# An antibody Fv against a BrnT family toxin

The target was a BrnT family toxin from Hyphomicrobiales. Its site comprised a largely nonpolar patch between a helix and a strand, an adjoining loop, and residues near the C terminus.

Target sequence: MAQRRRRTSRSTALAFETAARVFADPFVLIEQDRIEGGEQRWQALGSVDGLAILLVAHTVYEVIRIISARKADPRERRRYEEEL

Starting Fv: VH: QVQLPESGPRLVKPSETLSLTCSVSGESILEPGSRLTWIRQHPGKGLEWIGNILPLGLTFYSPSLKTRLTISIDTSKNQFYLRLNSATAADTAVYYCARILRYRGMPSGKPIYEDVWGQGTTVTVSS VL: DIVMTQSPLSLPVTPGEPASISCRSSQSLLSSIRERNLDWYLQKPGQSPQLLIYLASRRYSGVPDRFSGSGSGTYFTLKISRVEAEDVGVYYCMQLDETSMTFGQGTKVEIK

Co-folded model of the target and the binder:
Amino acid sequence: MAQRRRRTSRSTALAFETAARVFADPFVLIEQDRIEGGEQRWQALGSVDGLAILLVAHTVYEVIRIISARKADPRERRRYEEEL
Amino acid sequence: QVQLPESGPRLVKPSETLSLTCSVSGESILEPGSRLTWIRQHPGKGLEWIGNILPLGLTFYSPSLKTRLTISIDTSKNQFYLRLNSATAADTAVYYCARILRYRGMPSGKPIYEDVWGQGTTVTVSS
Amino acid sequence: DIVMTQSPLSLPVTPGEPASISCRSSQSLLSSIRERNLDWYLQKPGQSPQLLIYLASRRYSGVPDRFSGSGSGTYFTLKISRVEAEDVGVYYCMQLDETSMTFGQGTKVEIK
């Protein structure tokens, strides 16, 4: 069973397949975002192909559902790269 | 506390499909950093990665097996599966499932590295 | 495909003495966040593999401090400062990236 969600919200929006690959990054940064409509929202900040850093909003309920995806801005890229 | 028993037929006839189930208990397979993984070990040999599936449904397969290989997931049962078509005697091995967790969590950003492996199940492919 | 090559493949040891195992990758394992994405596993006789060292040098929970890992880029070393009888088994290095997982051939450590 595969779950797919695709959403385009701006000119830099990314295809679902590329967004899903963020979750294959062994260093993906996962954080809680907010509760909206009774549903916990999450953000995944991760690298695809070792080249692009993406921010992927998603939910987790019975399946993982991608809400949106975009390239990380400079602050988010710095957060991904920051010393642990 | 987290357990990953492998199950399925232990004897498979040549040309038939080798099918195994990994049942995960104690935690959800929906953790986004999870790699739900199949590994095998031929008699007297080392570990060989077969493939994995992410909770979202993306699969990654060993190139040597990918033309015969399907890994799938059922999140409602907290299970994932291995199907290897056209079995031969060369597929005789111990098969392990594992949940390989790799991500970084908030607020620290520290790497989260957790492995849970099944006990392994021996599958023999023989006429 | 990344190739992982271990040396030696067989390592007889005397208890109390040090042991050293090397692992070489065909490609650099340095990540964009400057971590070395190389893990070490031990498979004790009759058991499933268990994680010992991750990110080249970090000990997994419960692993004794006689185990240490080091390395850079393409060359990595696992050291046991004083081998104990419970340390026998097969040691594997492993790389894990977005798309694949690759084990070395294994090093069998046994008491001579």

Residues are numbered sequentially along each chain, with H: and L: marking the antibody's heavy and light chains and no prefix marking the target. All structures were predicted, and each outcome came from comparing modelled interfaces, not from measurement.

At the start, CDR-H2 covered the patch around Phe23 and Ile64, CDR-H3 paired with the backbone of Val28 and Ile30, and the light chain surrounded Phe27. Each trial made two substitutions in the parent, the best design up to that point.

## The rim around Ala24 and Pro26

Aspartate in place of H:Ser108, with tyrosine in place of L:Asp97, left predicted affinity about the same. The serine had only grazed Leu84, and its replacement found no steady partner. The tyrosine, despite its bulk, merely brushed Ala24 and Pro26 as L:Asp97 had. Neither substitution was kept.

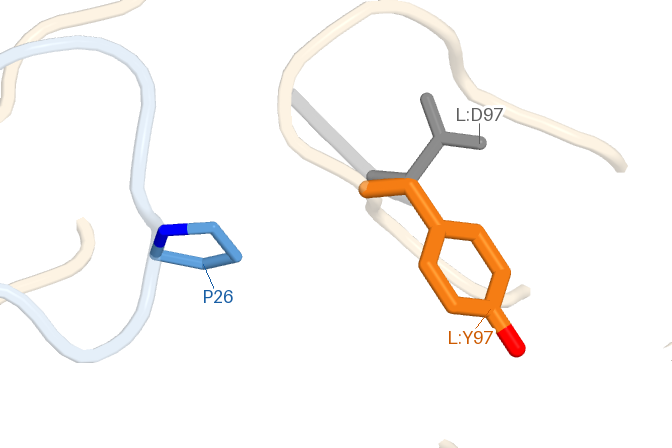
Tyrosine in place of L:Asp97 near Pro26, with the old side chain gray, the new one orange and the target blue. Dashes in these pictures mark polar contacts in a single prediction; the text goes by what most predictions agree on, which may be fewer bonds.

Tyrosine in place of H:Phe60 and valine in place of L:Leu55 made no appreciable difference to predicted binding, and the parent stayed. Either aromatic ring rested on Ala24, and the shorter valine still reached Phe27, so both conservative changes preserved the existing packing.

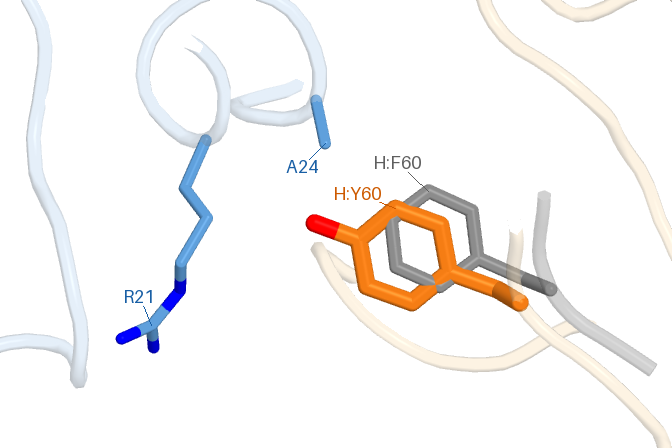
Tyrosine in place of H:Phe60, with Arg21 and Ala24.

## The helix and the strand around Ile64

With phenylalanine in place of H:Leu30 and leucine in place of L:Ser31, the design was predicted to bind about as well as the parent, which was retained. H:Leu30 had lain against Val60, Glu62 and Val63, whereas the ring only skimmed Glu62 and Ile64. L:Leu31 lost the serine's contact with Phe27. The original contacts therefore seemed dispensable.

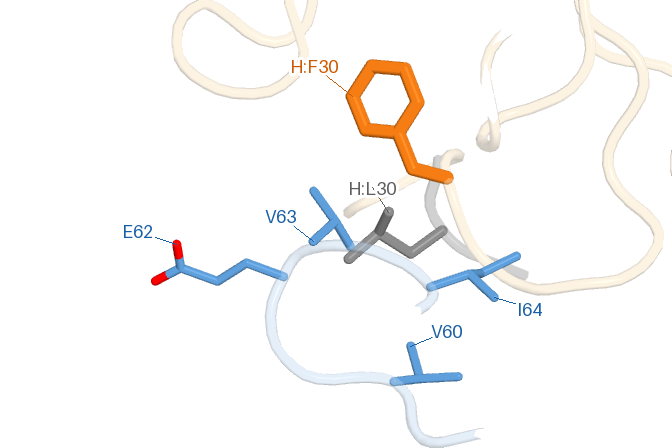
Phenylalanine in place of H:Leu30, with Val60, Glu62, Val63 and Ile64.

Histidine in place of H:Leu56 and proline in place of H:Leu58 were predicted to weaken binding and were dropped. Histidine gained a hydrogen bond to the Ala20 backbone but lost leucine's contacts with Phe16 and Ile66. Proline kept Ala20 but not Arg21, which also lost its salt bridge to L:Glu98. A polar ring may have suited this nonpolar patch poorly, although the proline could equally have been responsible.

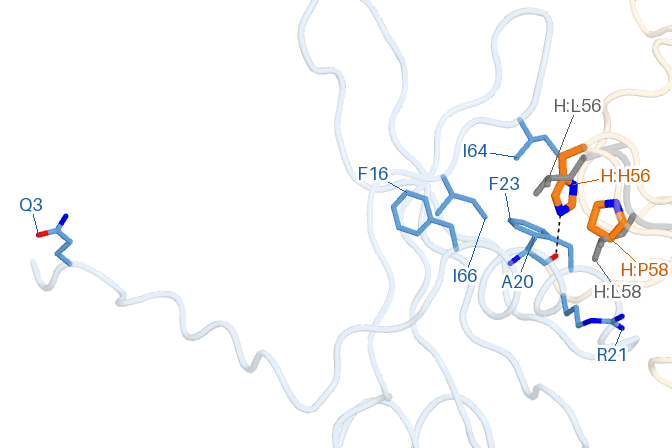
Histidine in place of H:Leu56 and proline in place of H:Leu58, with Phe16, Ala20, Arg21, Phe23, Ile64 and Ile66.

Asparagine in place of H:Leu30, with serine in place of H:Pro107, increased predicted affinity and gave a new parent. Asparagine exchanged leucine's packing for a hydrogen bond to the Glu62 backbone and contact with Ile64. Serine lightly touched Glu31, where proline had had no steady partner, and neighbouring H:Met106 gained Gln43 and Ala44. An amide plausibly suited the accessible backbone, but the two contributions were not separated.

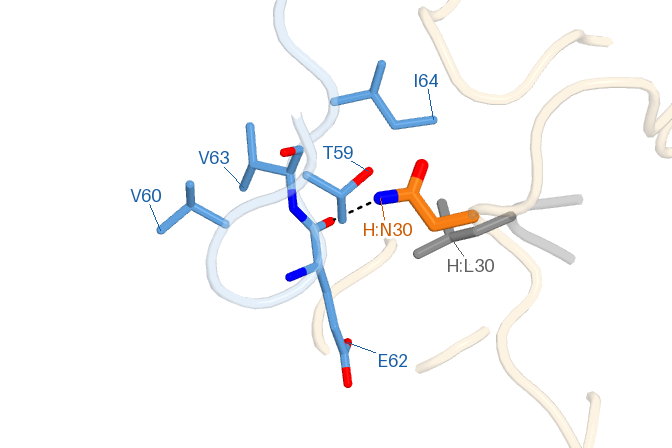
Asparagine in place of H:Leu30, with Val60, Glu62, Val63 and Ile64.

## The Phe27 loop and the neighbouring helix

Predicted affinity held roughly level with methionine in place of H:Arg104 and glutamate in place of L:Ile33, and neither was adopted. Methionine lost arginine's hydrogen bonds to the backbone of Phe27 and Tyr80, but preserved the packing on Phe27 and Leu29 and the backbone pairing with Val28 and Ile30. Glutamate met Leu84 instead of Phe27 and Tyr80. L:Arg34 took up both of those residues and formed a salt bridge with Asp25, perhaps compensating.

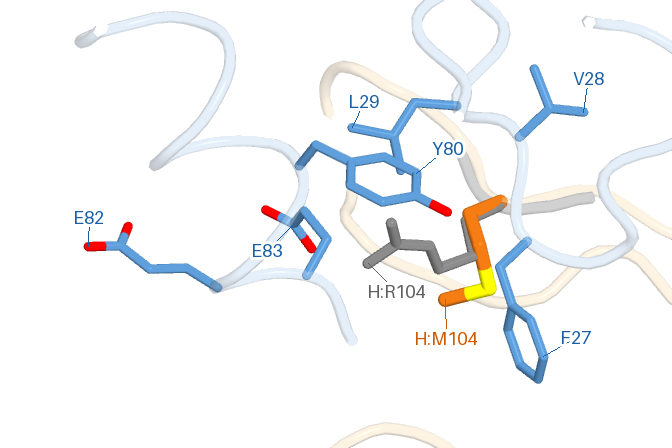
Methionine in place of H:Arg104, with Phe27, Val28, Leu29 and Tyr80.

A design with aspartate in place of H:Leu54 and valine in place of H:Leu56 was predicted to bind worse and was set aside. H:Leu54 had covered Phe23 and Ala24, whereas aspartate scarcely reached Phe23. Valine kept Ile64 and Ile66 but traded Phe23 for Ala20. Uncovering that ring while placing a charge beside it was a likely cost.

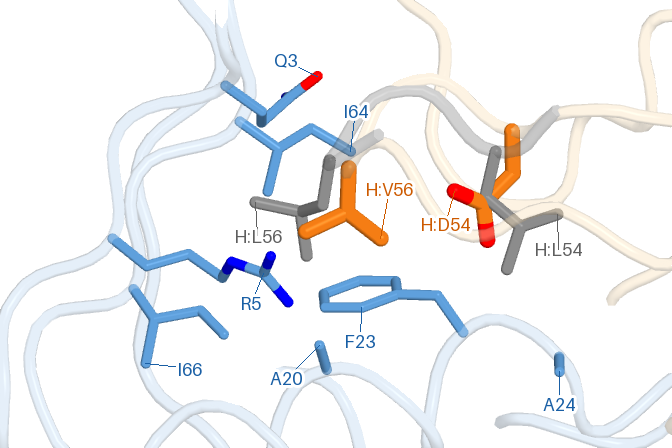
Aspartate in place of H:Leu54 and valine in place of H:Leu56, with Ala20, Phe23, Ala24, Ile64 and Ile66.

Histidine in place of H:Arg102 and proline in place of L:Ser32 had little effect on predicted binding, so the parent stood. Histidine lay against Pro26 as arginine had, suggesting that this contact needed no permanent charge. The proline gave up only a marginal contact with Tyr80.

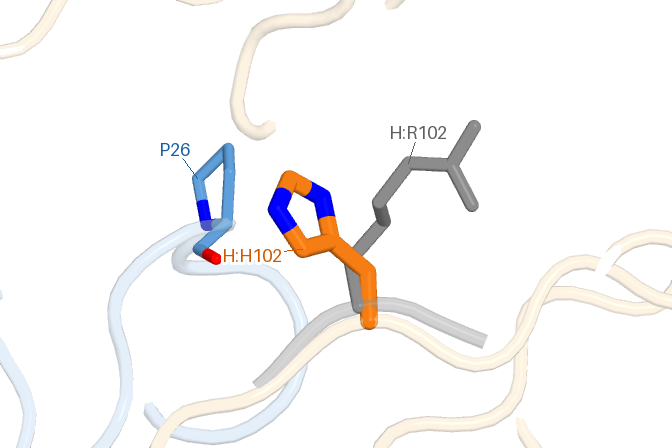
Histidine in place of H:Arg102, beside Pro26.

Leucine in place of H:Pro55 and phenylalanine in place of H:Leu56 were predicted to strengthen binding, and both were carried forward. Proline had hardly reached Ile64, but leucine settled against both it and Phe23. Phenylalanine added Phe16 and Ala20 to the existing contacts with Phe23, Ile64 and Ile66. Together they probably buried the hydrophobic patch more completely.

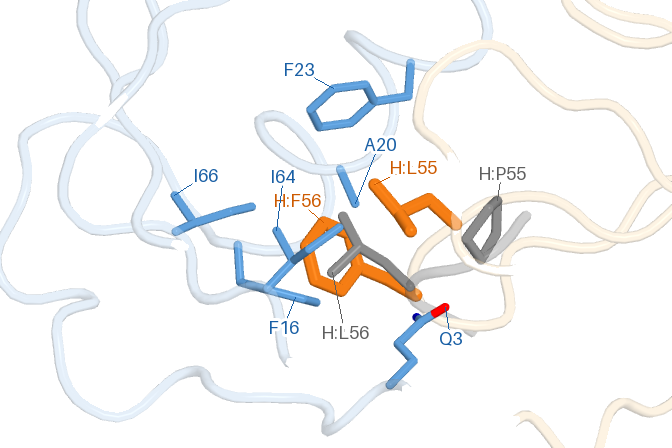
Leucine in place of H:Pro55 and phenylalanine in place of H:Leu56, with Phe16, Ala20, Phe23, Ile64 and Ile66.

## The surfaces around Ile30 and Ala24

Leucine in place of H:Phe56, combined with phenylalanine in place of H:Met106, left predicted affinity essentially unchanged, and the parent was kept. Leucine lost Phe23 and Ile64, while the new ring retained methionine's partners and added packing against Ile30, Leu45, Leu54 and Arg79. A loss and a gain may have cancelled, or both may have been small.

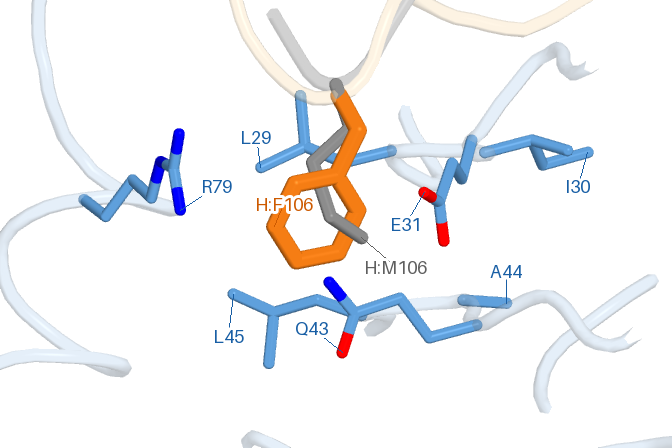
Phenylalanine in place of H:Met106, with Leu29, Ile30, Glu31, Leu45 and Arg79.

Isoleucine in place of H:Phe60 and glutamate in place of L:Asp97 were predicted to be about neutral and were not retained. Isoleucine largely withdrew from Ala24, against which H:Arg35 now packed, and glutamate remained as peripheral as aspartate. An aromatic ring seemed optional at H:60.

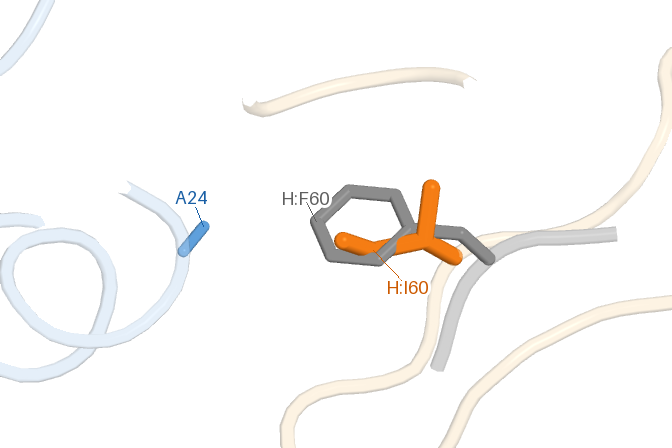
Isoleucine in place of H:Phe60, beside Ala24.

With phenylalanine in place of H:Leu55 and glutamate in place of H:Tyr103, predicted affinity decreased, and the parent remained. Phenylalanine kept Ile64 but met Trp42 instead of Phe23, and H:Asn30 lost its hydrogen bond to Glu62. Glutamate kept tyrosine's contact with Ile30 but not that with Asp33. Either poorer coverage of Phe23 or a carboxylate near Ile30 and the acidic Asp33 could have been the cause.

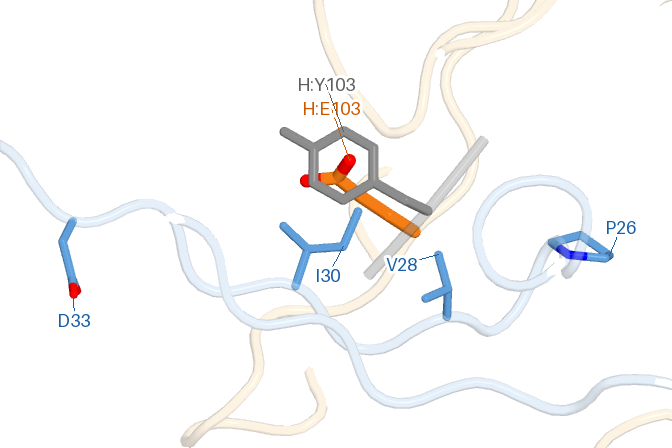
Glutamate in place of H:Tyr103, with Pro26, Val28, Ile30 and Asp33.

Isoleucine in place of H:Arg35 and aspartate in place of L:Asn37 gave a design predicted to bind far worse, which was discarded. Arginine had donated a hydrogen bond to the Ala24 backbone, whereas isoleucine made no lasting contact. Aspartate stayed against Phe27 but brought a charge to its nonpolar ring. The antibody also shifted on the target, and H:Met106 lost Leu29 and Gln43. One or both original residues apparently helped to set the binding orientation.

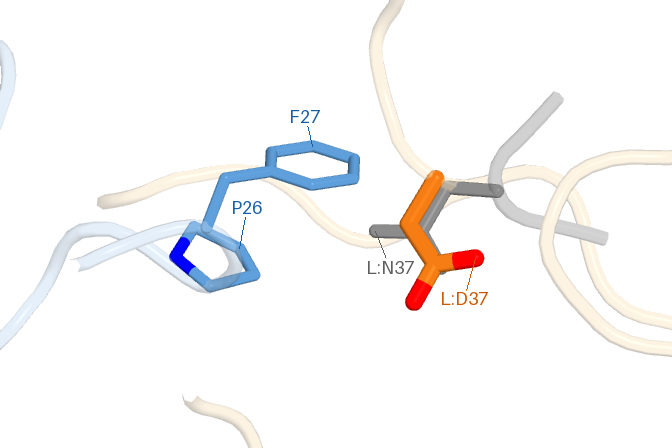
Aspartate in place of L:Asn37, with Pro26 and Phe27.

Leucine in place of H:Phe56, now paired with proline in place of L:Glu98, scarcely altered predicted binding and was not taken forward. Leucine kept the ring's partners and also reached Gln3, while proline kept Ala24 and added Pro26. With H:Leu55 present, either hydrophobic residue appeared adequate at H:56.

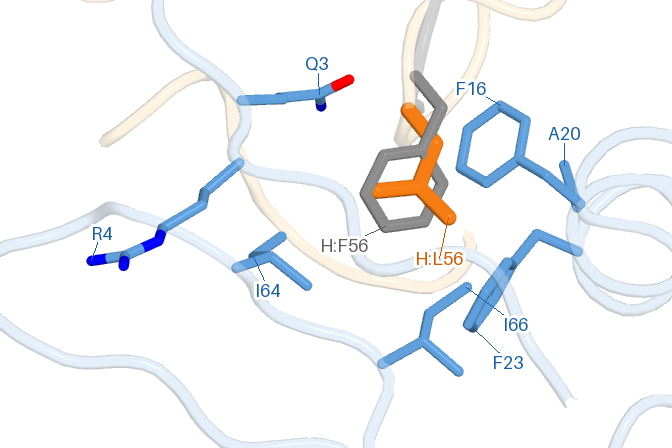
Leucine in place of H:Phe56, with Gln3, Phe16, Ala20, Phe23, Ile64 and Ile66.

## Leu45 and the target's C terminus

Leucine in place of H:Met106 and proline in place of L:Arg36 produced a design predicted to bind better, which became the parent. Leucine preserved the backbone hydrogen bonds to Ile30 and Arg79 and exchanged packing on Gln43 and Ala44 for Ile30 and Leu45. Its branched side chain may have fitted these aliphatic partners well, though phenylalanine had reached them too without a net gain. Neither residue at L:36 contacted the target steadily, but an effect of proline on loop shape could not be excluded.

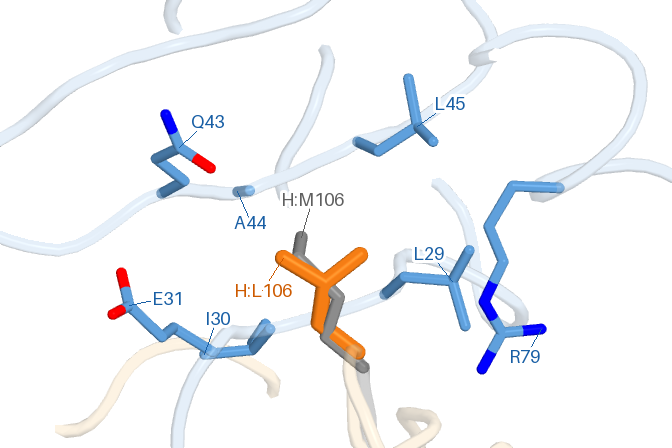
Leucine in place of H:Met106, with Leu29, Ile30, Gln43, Ala44, Leu45 and Arg79.

Isoleucine in place of L:Glu35 and threonine in place of L:Asp97 were predicted to weaken binding and were rejected. Isoleucine still lay on Leu84, and threonine remained marginal, so the local contacts did not explain the result. Elsewhere, H:Glu27 and H:Glu31 lost their salt bridges to the target's Arg34, which may have outweighed one gained between L:Glu98 and Arg21.

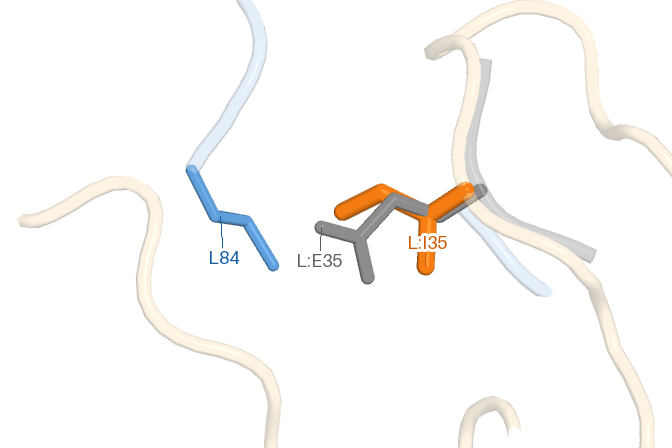
Isoleucine in place of L:Glu35, beside Leu84.

## The whole interface

The best design carried H:Asn30, H:Leu55, H:Phe56, H:Leu106, H:Ser107 and L:Pro36, and was predicted to bind far better than the starting Fv.

Final Fv: VH: QVQLPESGPRLVKPSETLSLTCSVSGESINEPGSRLTWIRQHPGKGLEWIGNILLFGLTFYSPSLKTRLTISIDTSKNQFYLRLNSATAADTAVYYCARILRYRGLSSGKPIYEDVWGQGTTVTVSS VL: DIVMTQSPLSLPVTPGEPASISCRSSQSLLSSIREPNLDWYLQKPGQSPQLLIYLASRRYSGVPDRFSGSGSGTYFTLKISRVEAEDVGVYYCMQLDETSMTFGQGTKVEIK

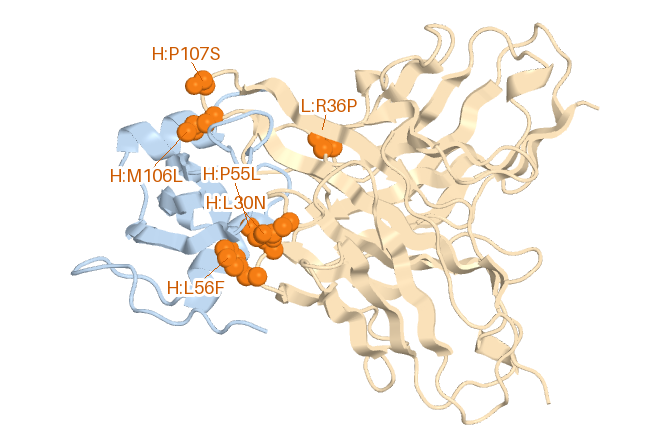
The final complex, with the target pale blue, the antibody pale orange and the side chains that differ from the start as orange spheres.

The predictions favored hydrophobic coverage of the patch around Phe23 and Ile64, with leucine at H:54 and H:55 and phenylalanine or leucine at H:56. Along the target's loop, they favored backbone pairing through H:104 and H:106, with tyrosine at H:103 and leucine at H:106. The preferred polar contacts ran from H:Asn30 and H:Arg35 to the target's backbone and from heavy-chain glutamates to its Arg34, while neutral L:Asn37 lay against Phe27. Positions H:60, H:102 and H:108 tolerated the changes tried.

Designs were predicted to bind worse when they brought carboxylates to H:54, H:103 or L:37, put histidine or valine at H:56, enlarged H:55 to phenylalanine, placed proline at H:58, or lost H:Arg35 or the salt bridges to Arg34. Because every substitution came with a partner, these preferences remained inferences from pairs. Overall, the models favored nonpolar side chains over the target's aromatic and aliphatic surfaces, and hydrogen-bonding groups where its backbone lay open.